# Reading a nanobody interface with an AsnC/Lrp protein

The target is an AsnC/Lrp ligand binding domain-containing transcription regulator from an unclassified Methanothrix, possibly just one domain of it.

Target sequence: MLLPVGEKYMVIGLTMIKVRPGYERSAYSDLQKRPEVRDVYRLFGEYNFFLVMQAEGKGKFNQILKEIKDEELVIKTGPVMLTKDNDFANVAAAKTEHAVAIG

Starting nanobody: QVQLQESGGGLVQAGGSLRLSCAASGRTFSVLLMGWFRQAPGKEREFVAAVGMIKGKTYYADSVKGRFTISRDNAKNTVFLQMNSLKPEDTAVYYCAGRTGFFPSFRASSFDYWGKGTQVTVSS

In silico complex, binder last:
């Protein structure tokens, strides 16, 4: 089976971040402004936010993740979970769920 | 509520060096990134260099990498731009700028505070 030529595929990735204490509100606002960040959900426990990110290809996704890790307010990032392109609808549906505490 | 003051500009011959300083005062704890833009006559402001105020990571435009060095005085809210091997193309007004958000864009519109600028002129 041949894939369509020239069709673009989005990589959807899930990760968590911890930011410096006292900056959670500003980080929430700033993360939502990034075009590569589809959704930001609040967590409590070891991490502050669950991020749904998107990018055109795995290479671009890894670049964006590095930029987030390098941000001044980001203390650490958690494990990254990538989804297949054909699972995009499932990731989009997950953004309507309540934030999940990960402790 | 942050004031930025540049100093150190001037006239220098090509191949020479200058060191710019930018002192920040006011509510400086909110400034996450400080850096420099420059604007030549008839051109848009362009990013030159920046340094993170917490982690100290440095960033450079490709046109100045290897020639300019940005640094920070840890005891003061002051950043420096050491400009070596200056070229006539480096002639511009240099502006100190500060960013409060962590949106990773080096466009001028992402910076919240600006100094008045200092002229750097590099003669042939």
């Amino acid at each position: 089976m041949l894939l369509p030529v020239g069709e673009k595929y989005m990589v959807i990735g899930l990760t968590m971040i911890k930011v410096r204490p006292g900056y959670e509100r500003s980080a929430y606002s700033d993360l939502q402004k990034r075009p590569e960040v589809r959704d930001v959900y609040r967590l409590f426990g070891e991490y502050n936010f669950f991020l749904v990110m998107q990018a055109e290809g795995k290479g671009k996704f890894n670049q964006i993740l590095k930029e987030i890790k390098d941000e001044e307010l980001v203390i650490k990032t958690g494990p990254v979970m990538l989804t297949k392109d054909n699972d995009f609808a499932n990731v989009a549906a997950a953004k309507t769920e309540h934030a999940v505490a990960i402790g | 509520q942050v004031q930025l003051q540049e100093s150190g500009g001037g006239l220098v011959q090509a191949g020479g060096s200058l060191r710019l300083s930018c002192a920040a005062s006011g509510r400086t704890f909110s400034v996450l990134l400080m850096g420099w833009f420059r604007q030549a006559p008839g051109k848009e402001r362009e990013f030159v260099a920046a340094v993170g105020m917490i982690k100290g990571k440095t960033y450079y435009a490709d046109s100045v990498k290897g020639r300019f060095t940005i640094s920070r005085d840890n005891a003061k809210n002051t950043v420096f731009l050491q400009m070596n091997s200056l070229k006539p193309e480096d002639t511009a007004v240099y502006y100190c700028a500060g960013r409060t958000g962590f949106f990773p864009s080096f466009r001028a519109s992402s910076f919240d505070y600006w100094g008045k600028g200092t002229q750097v002129t590099v003669s042939s």

Every complex here is a model, and every binding outcome is a prediction drawn from it. Numbering is sequential along each chain, not by an antibody scheme.

The starting nanobody touches the target with all three CDR loops. Leu32 in CDR1 rests on target Leu73. CDR2 hydrogen-bonds to the target loop around Glu72, and its Lys57 forms a salt bridge with Asp70. In CDR3, Phe102 lies among target Ala27, Asp30, Leu31, Glu71 and Leu73, while Phe103 and Pro104 lean on Arg34.

Each candidate is compared with the baseline, the best design so far.

## CDR3 near target Arg34

How does a candidate with R99L, F103Y and P104R in CDR3 compare?

Result: It ranks about level, so the baseline stays. Leu99 loses arginine's faint contact with target Glu71. Tyr103 trades phenylalanine's packing on Arg34 for packing on Glu71 and Glu72, and adds backbone hydrogen bonds to Arg34 and Glu71. Arg104 leaves proline's place against Arg34 and Glu71 for target Lys33, where like charges may offset any gain.

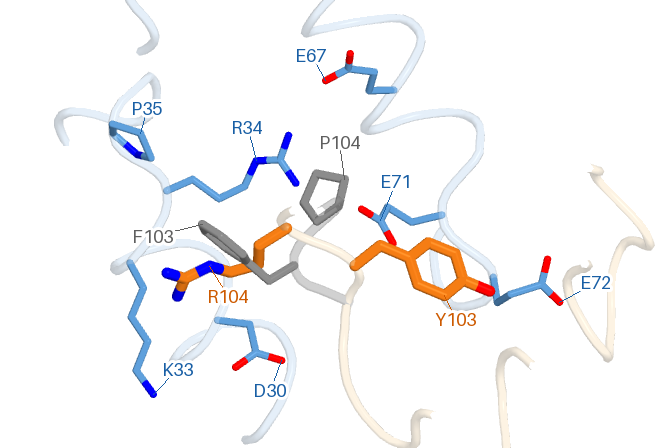
F103Y and P104R near target Lys33, Arg34 and Glu71, with old side chains gray, new ones orange and target residues blue. Only one of the repeated predictions is pictured each time, with dashes for its possible hydrogen bonds; the text counts only contacts that most of the models share.

## CDR2 and the target's Glu72 loop

What does G52E do in CDR2?

Result: The calculation strongly disfavors it, and gives no reliable pose. Binder Gly52 only grazes target Glu72, so a glutamate could bring both crowding and charge repulsion.

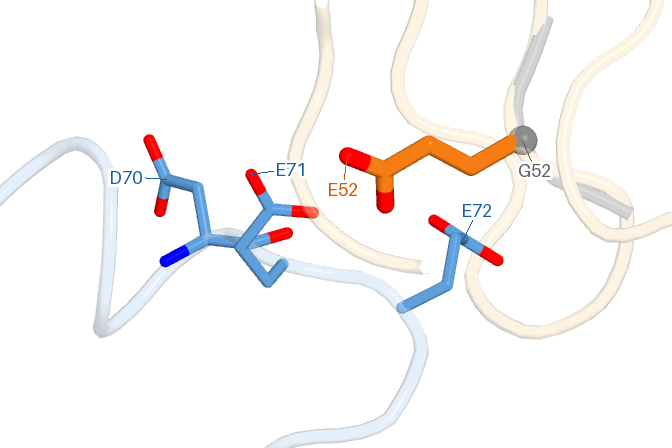
G52E laid onto the earlier design's pose, beside target Asp70, Glu71 and Glu72.

What happens with K55R, which keeps the positive charge?

Result: Predicted binding is far worse, and the pose becomes uncertain. Binder Lys55 hydrogen-bonds to the backbone of target Lys69, Glu71 and Val74. Its compact ammonium group probably fits that cluster in a way arginine's broad, flat tip cannot.

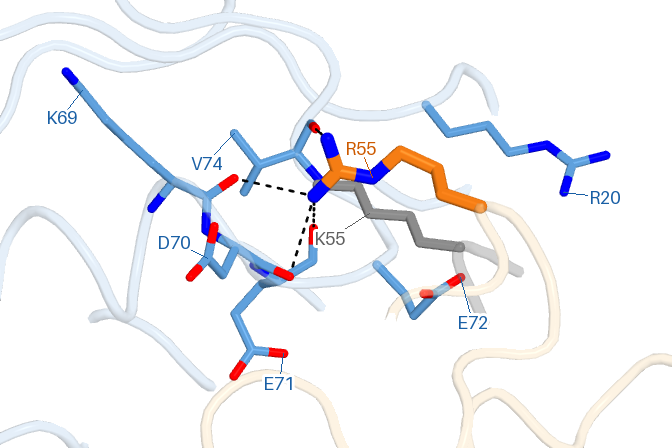
K55R with target Lys69, Glu71, Glu72 and Val74.

How does the polar replacement I54Q fare?

Result: This candidate ranks far lower and cannot be placed with confidence. Binder Ile54 packs against target Arg20 and Glu72, and its backbone bonds to Glu72. Glutamine may lack the branched, nonpolar shape that supports this arrangement.

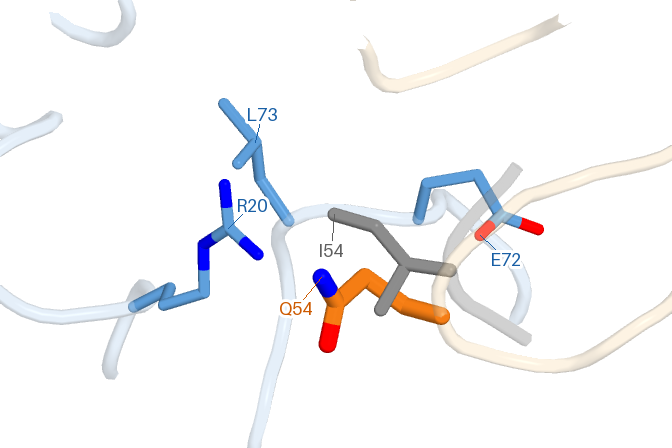
I54Q with target Arg20, Glu72 and Leu73.

What about M53R, one position earlier?

Result: It is predicted to destabilize the complex severely, leaving no trustworthy pose. Binder Met53 engages target Glu72 through a backbone hydrogen bond, which arginine could also make, so the contacts do not explain the loss.

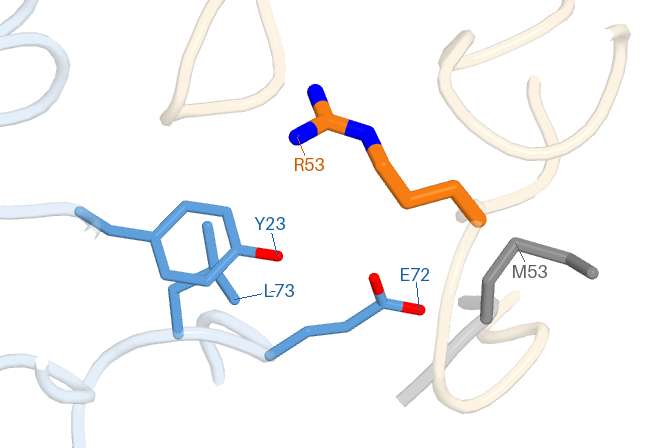
M53R with target Tyr23, Glu72 and Leu73.

## CDR1 and CDR3

Where does a candidate combining F29Y in CDR1 with R99L and P104R rank?

Result: Far higher, and all three replacements enter the baseline. Binder Tyr29 merely brushes target Tyr23, as phenylalanine did, and Leu99 has no lasting contact. Where proline only packed, Arg104 forms a salt bridge and a backbone hydrogen bond with Glu71, and also bonds to the backbone of Glu67. Binder Lys57 stops packing on Asp70.

Arginine plausibly suits this acidic patch, but no single replacement can take the credit. The same Arg104 lay beside Lys33 in the first candidate, so its surroundings seem to matter.

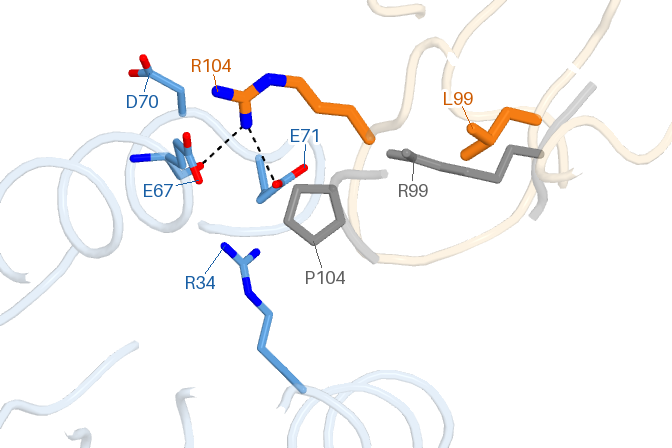
P104R and R99L with target Arg34, Glu67, Asp70 and Glu71.

What follows from F111Y, near the end of CDR3?

Result: The candidate is predicted to bind better and becomes the baseline. Neither ring touches the target consistently, so contacts cannot account for the gain. An effect on the loop's shape is possible.

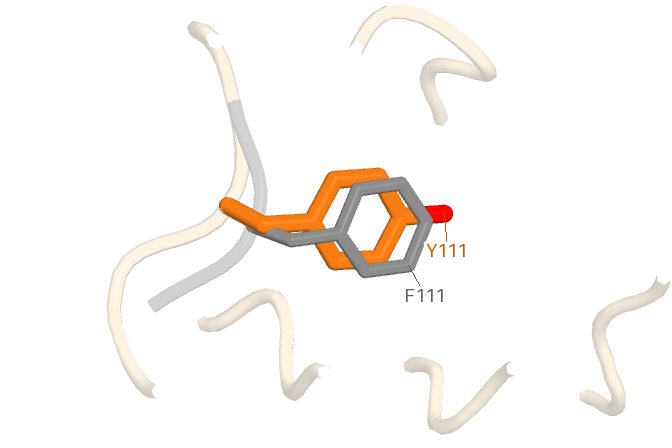
F111Y, with no target residue close enough to be drawn.

## Around target Leu73

How do L32V and L33N in CDR1 fare together with G52R?

Result: They are heavily disfavored by the calculation, with no dependable pose. Binder Leu32 packs on target Glu72 and Leu73, which the shorter valine might not reach. Leu33 has no stable contact, and arginine may crowd the place of Gly52. The effects cannot be separated.

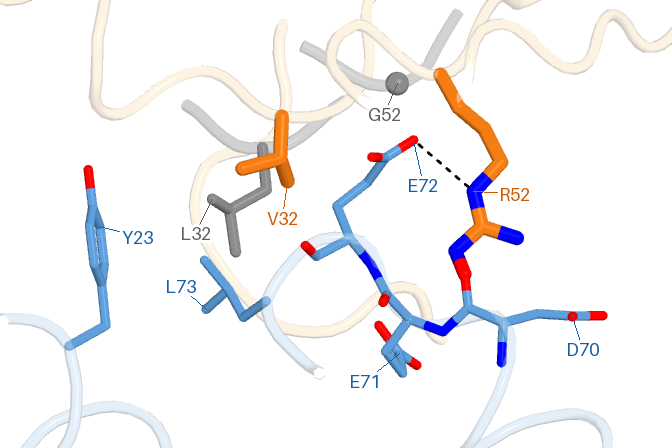
L32V and G52R with target Tyr23, Glu72 and Leu73.

What does L32W do on its own?

Result: The ranking hardly moves, and leucine stays. Tryptophan keeps the packing on target Glu72 and Leu73 and reaches Tyr23, while binder Phe103 gains contact with Asp30. However, Met53 loses its backbone bond to Glu72, and Lys55 its bonds to Lys69 and Glu71. Gains and losses may cancel.

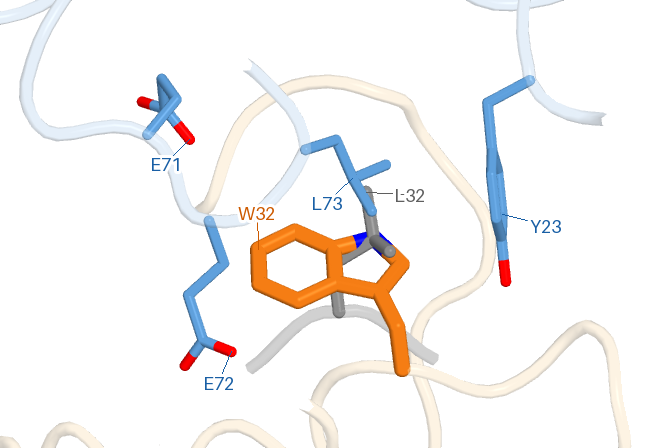
L32W with target Tyr23, Glu72 and Leu73.

## The CDR3 rings and target Leu31

How does F103Y fare alone on this baseline?

Result: It is predicted to stabilize the complex and is carried forward. Tyrosine retains phenylalanine's packing on target Leu31, Arg34 and Glu71, and adds a hydrogen bond to the backbone of Leu31. That bond, absent in the first candidate, likely explains the gain.

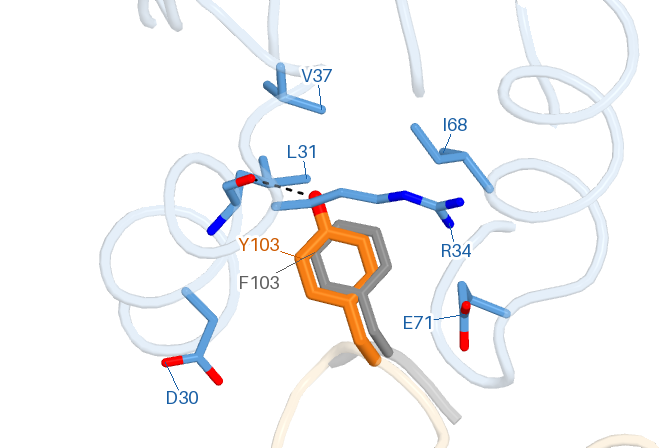
F103Y with target Leu31, Arg34 and Glu71.

What about the same replacement next door, F102Y?

Result: This candidate ranks much lower. The ring still touches target Ala27, Asp30, Leu31, Glu71, Leu73 and Val74, and the backbone bond to Asp30 survives. Elsewhere, binder Tyr29 loses the backbone bond it has with Tyr23 in the baseline, and Arg104 stops packing on Glu71. The largely nonpolar pocket may bury the hydroxyl without offering a partner.

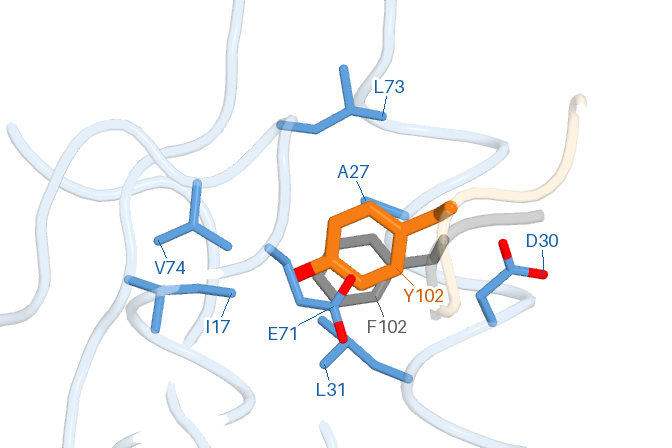
F102Y with target Ala27, Leu31, Leu73 and Val74.

## CDR1 and CDR2 beside target Tyr23 and Glu72

What is the combined effect of Y29L, L33R and I54L?

Result: Modeled binding is much worse, with no settled pose. In the baseline, Tyr29 makes a backbone bond to target Tyr23, Leu33 grazes Glu72, and Ile54 packs on Arg20 and Glu72. Losing the ring, adding a charge or moving the branch point could each be responsible.

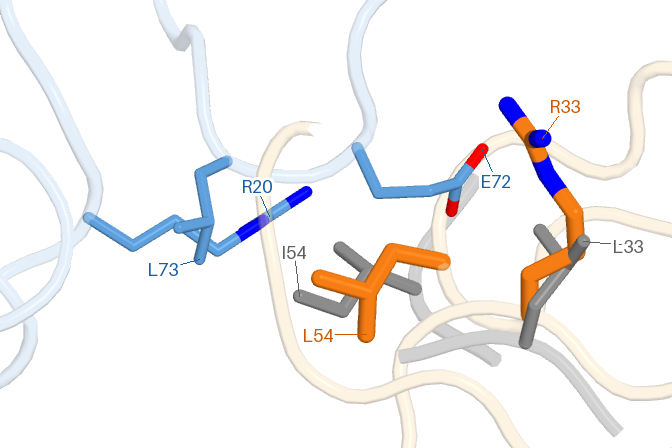
I54L and L33R with target Arg20, Glu72 and Leu73.

How does G56R in CDR2 compare?

Result: The calculation has no real preference, so glycine remains. Both residues scarcely reach target Glu72, though binder Lys55 gains packing on Glu71. There seems to be room for arginine but little for it to engage.

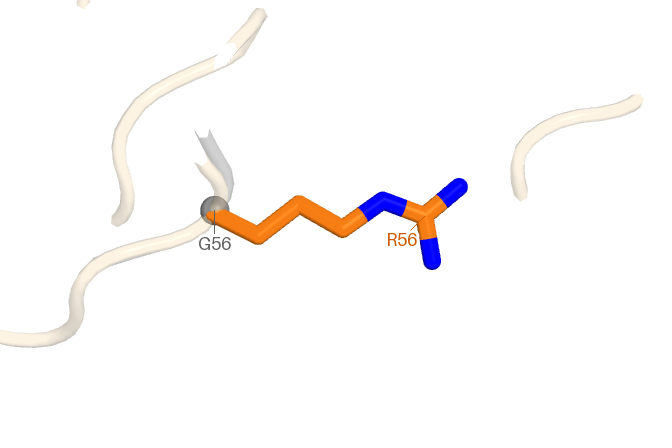
G56R, with no target residue near enough to be shown.

## CDR3 beside target Glu71

What happens when R104D reverses a charge?

Result: The candidate falls far below the baseline, and its placement is unclear. Aspartate cannot reproduce binder Arg104's salt bridge with target Glu71 or its side-chain bond to the backbone of Glu67. These acidic neighbors probably repel it.

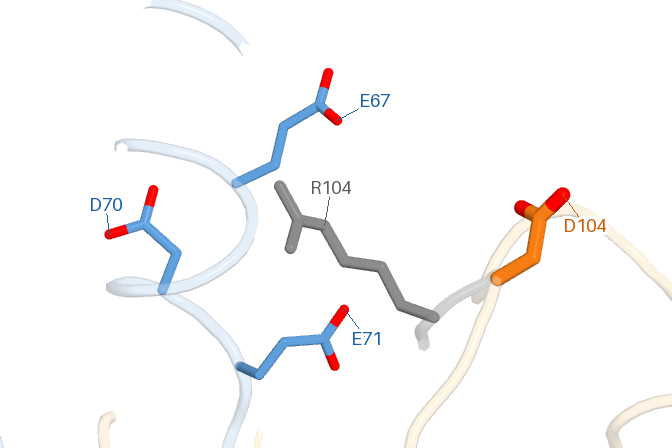
R104D with target Glu67, Asp70 and Glu71.

## The CDR2 turn

How do G52R, I54W and K55S fare together?

Result: A large destabilization is predicted, and no convincing pose emerges. Arginine and tryptophan add bulk beside target Glu72, while serine is probably too short for lysine's bonds to Lys69, Glu71 and Val74. Any of these could contribute.

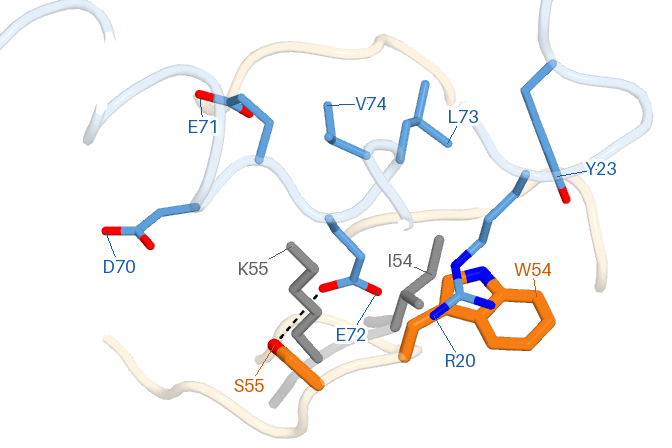
I54W and K55S with target Arg20, Glu71, Glu72 and Val74.

What about G52S, a small, uncharged replacement?

Result: It ranks far lower, again without a reliable pose. With serine disfavored as well as glutamate, charge alone is an unlikely explanation. Binder Gly52 hardly touches target Glu72, but the loop may need its small size or backbone freedom.

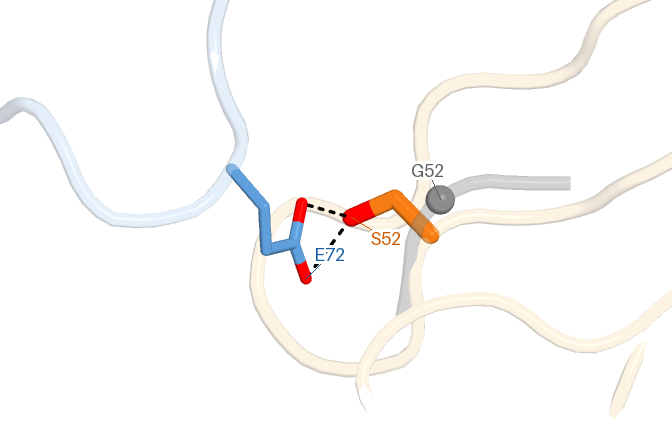
G52S beside target Glu72.

## What the target wants

The best design carries F29Y, R99L, F103Y, P104R and F111Y. It ranks far above the start, and its interface is modeled with confidence.

Final nanobody: QVQLQESGGGLVQAGGSLRLSCAASGRTYSVLLMGWFRQAPGKEREFVAAVGMIKGKTYYADSVKGRFTISRDNAKNTVFLQMNSLKPEDTAVYYCAGLTGFYRSFRASSYDYWGKGTQVTVSS

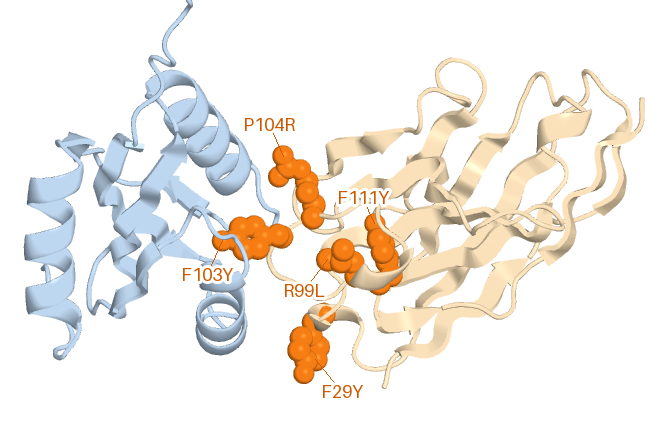
The final complex, target pale blue and binder pale orange, with side chains that differ from the start as orange spheres.

In CDR3, the predictions favor a nonpolar phenylalanine at 102 for the pocket around target Leu31 and Leu73, a tyrosine at 103 that bonds to Leu31's backbone, and an arginine at 104 facing Glu67 and Glu71. Tyr111 is favored without direct contact, while Tyr29 and Leu99 are supported only as part of a combination.

In CDR2, they favor keeping Gly52, Met53, branched Ile54 against target Arg20 and Glu72, and Lys55 bonded to the target backbone. Binder Lys57 pairs with Asp70, and Leu32 covers Leu73. Extra bulk at 32 or 56 brings no predicted benefit.

The calculations argue against a side chain at 52, arginine at 53 or 55, glutamine at 54, a ring hydroxyl at 102 and negative charge at 104.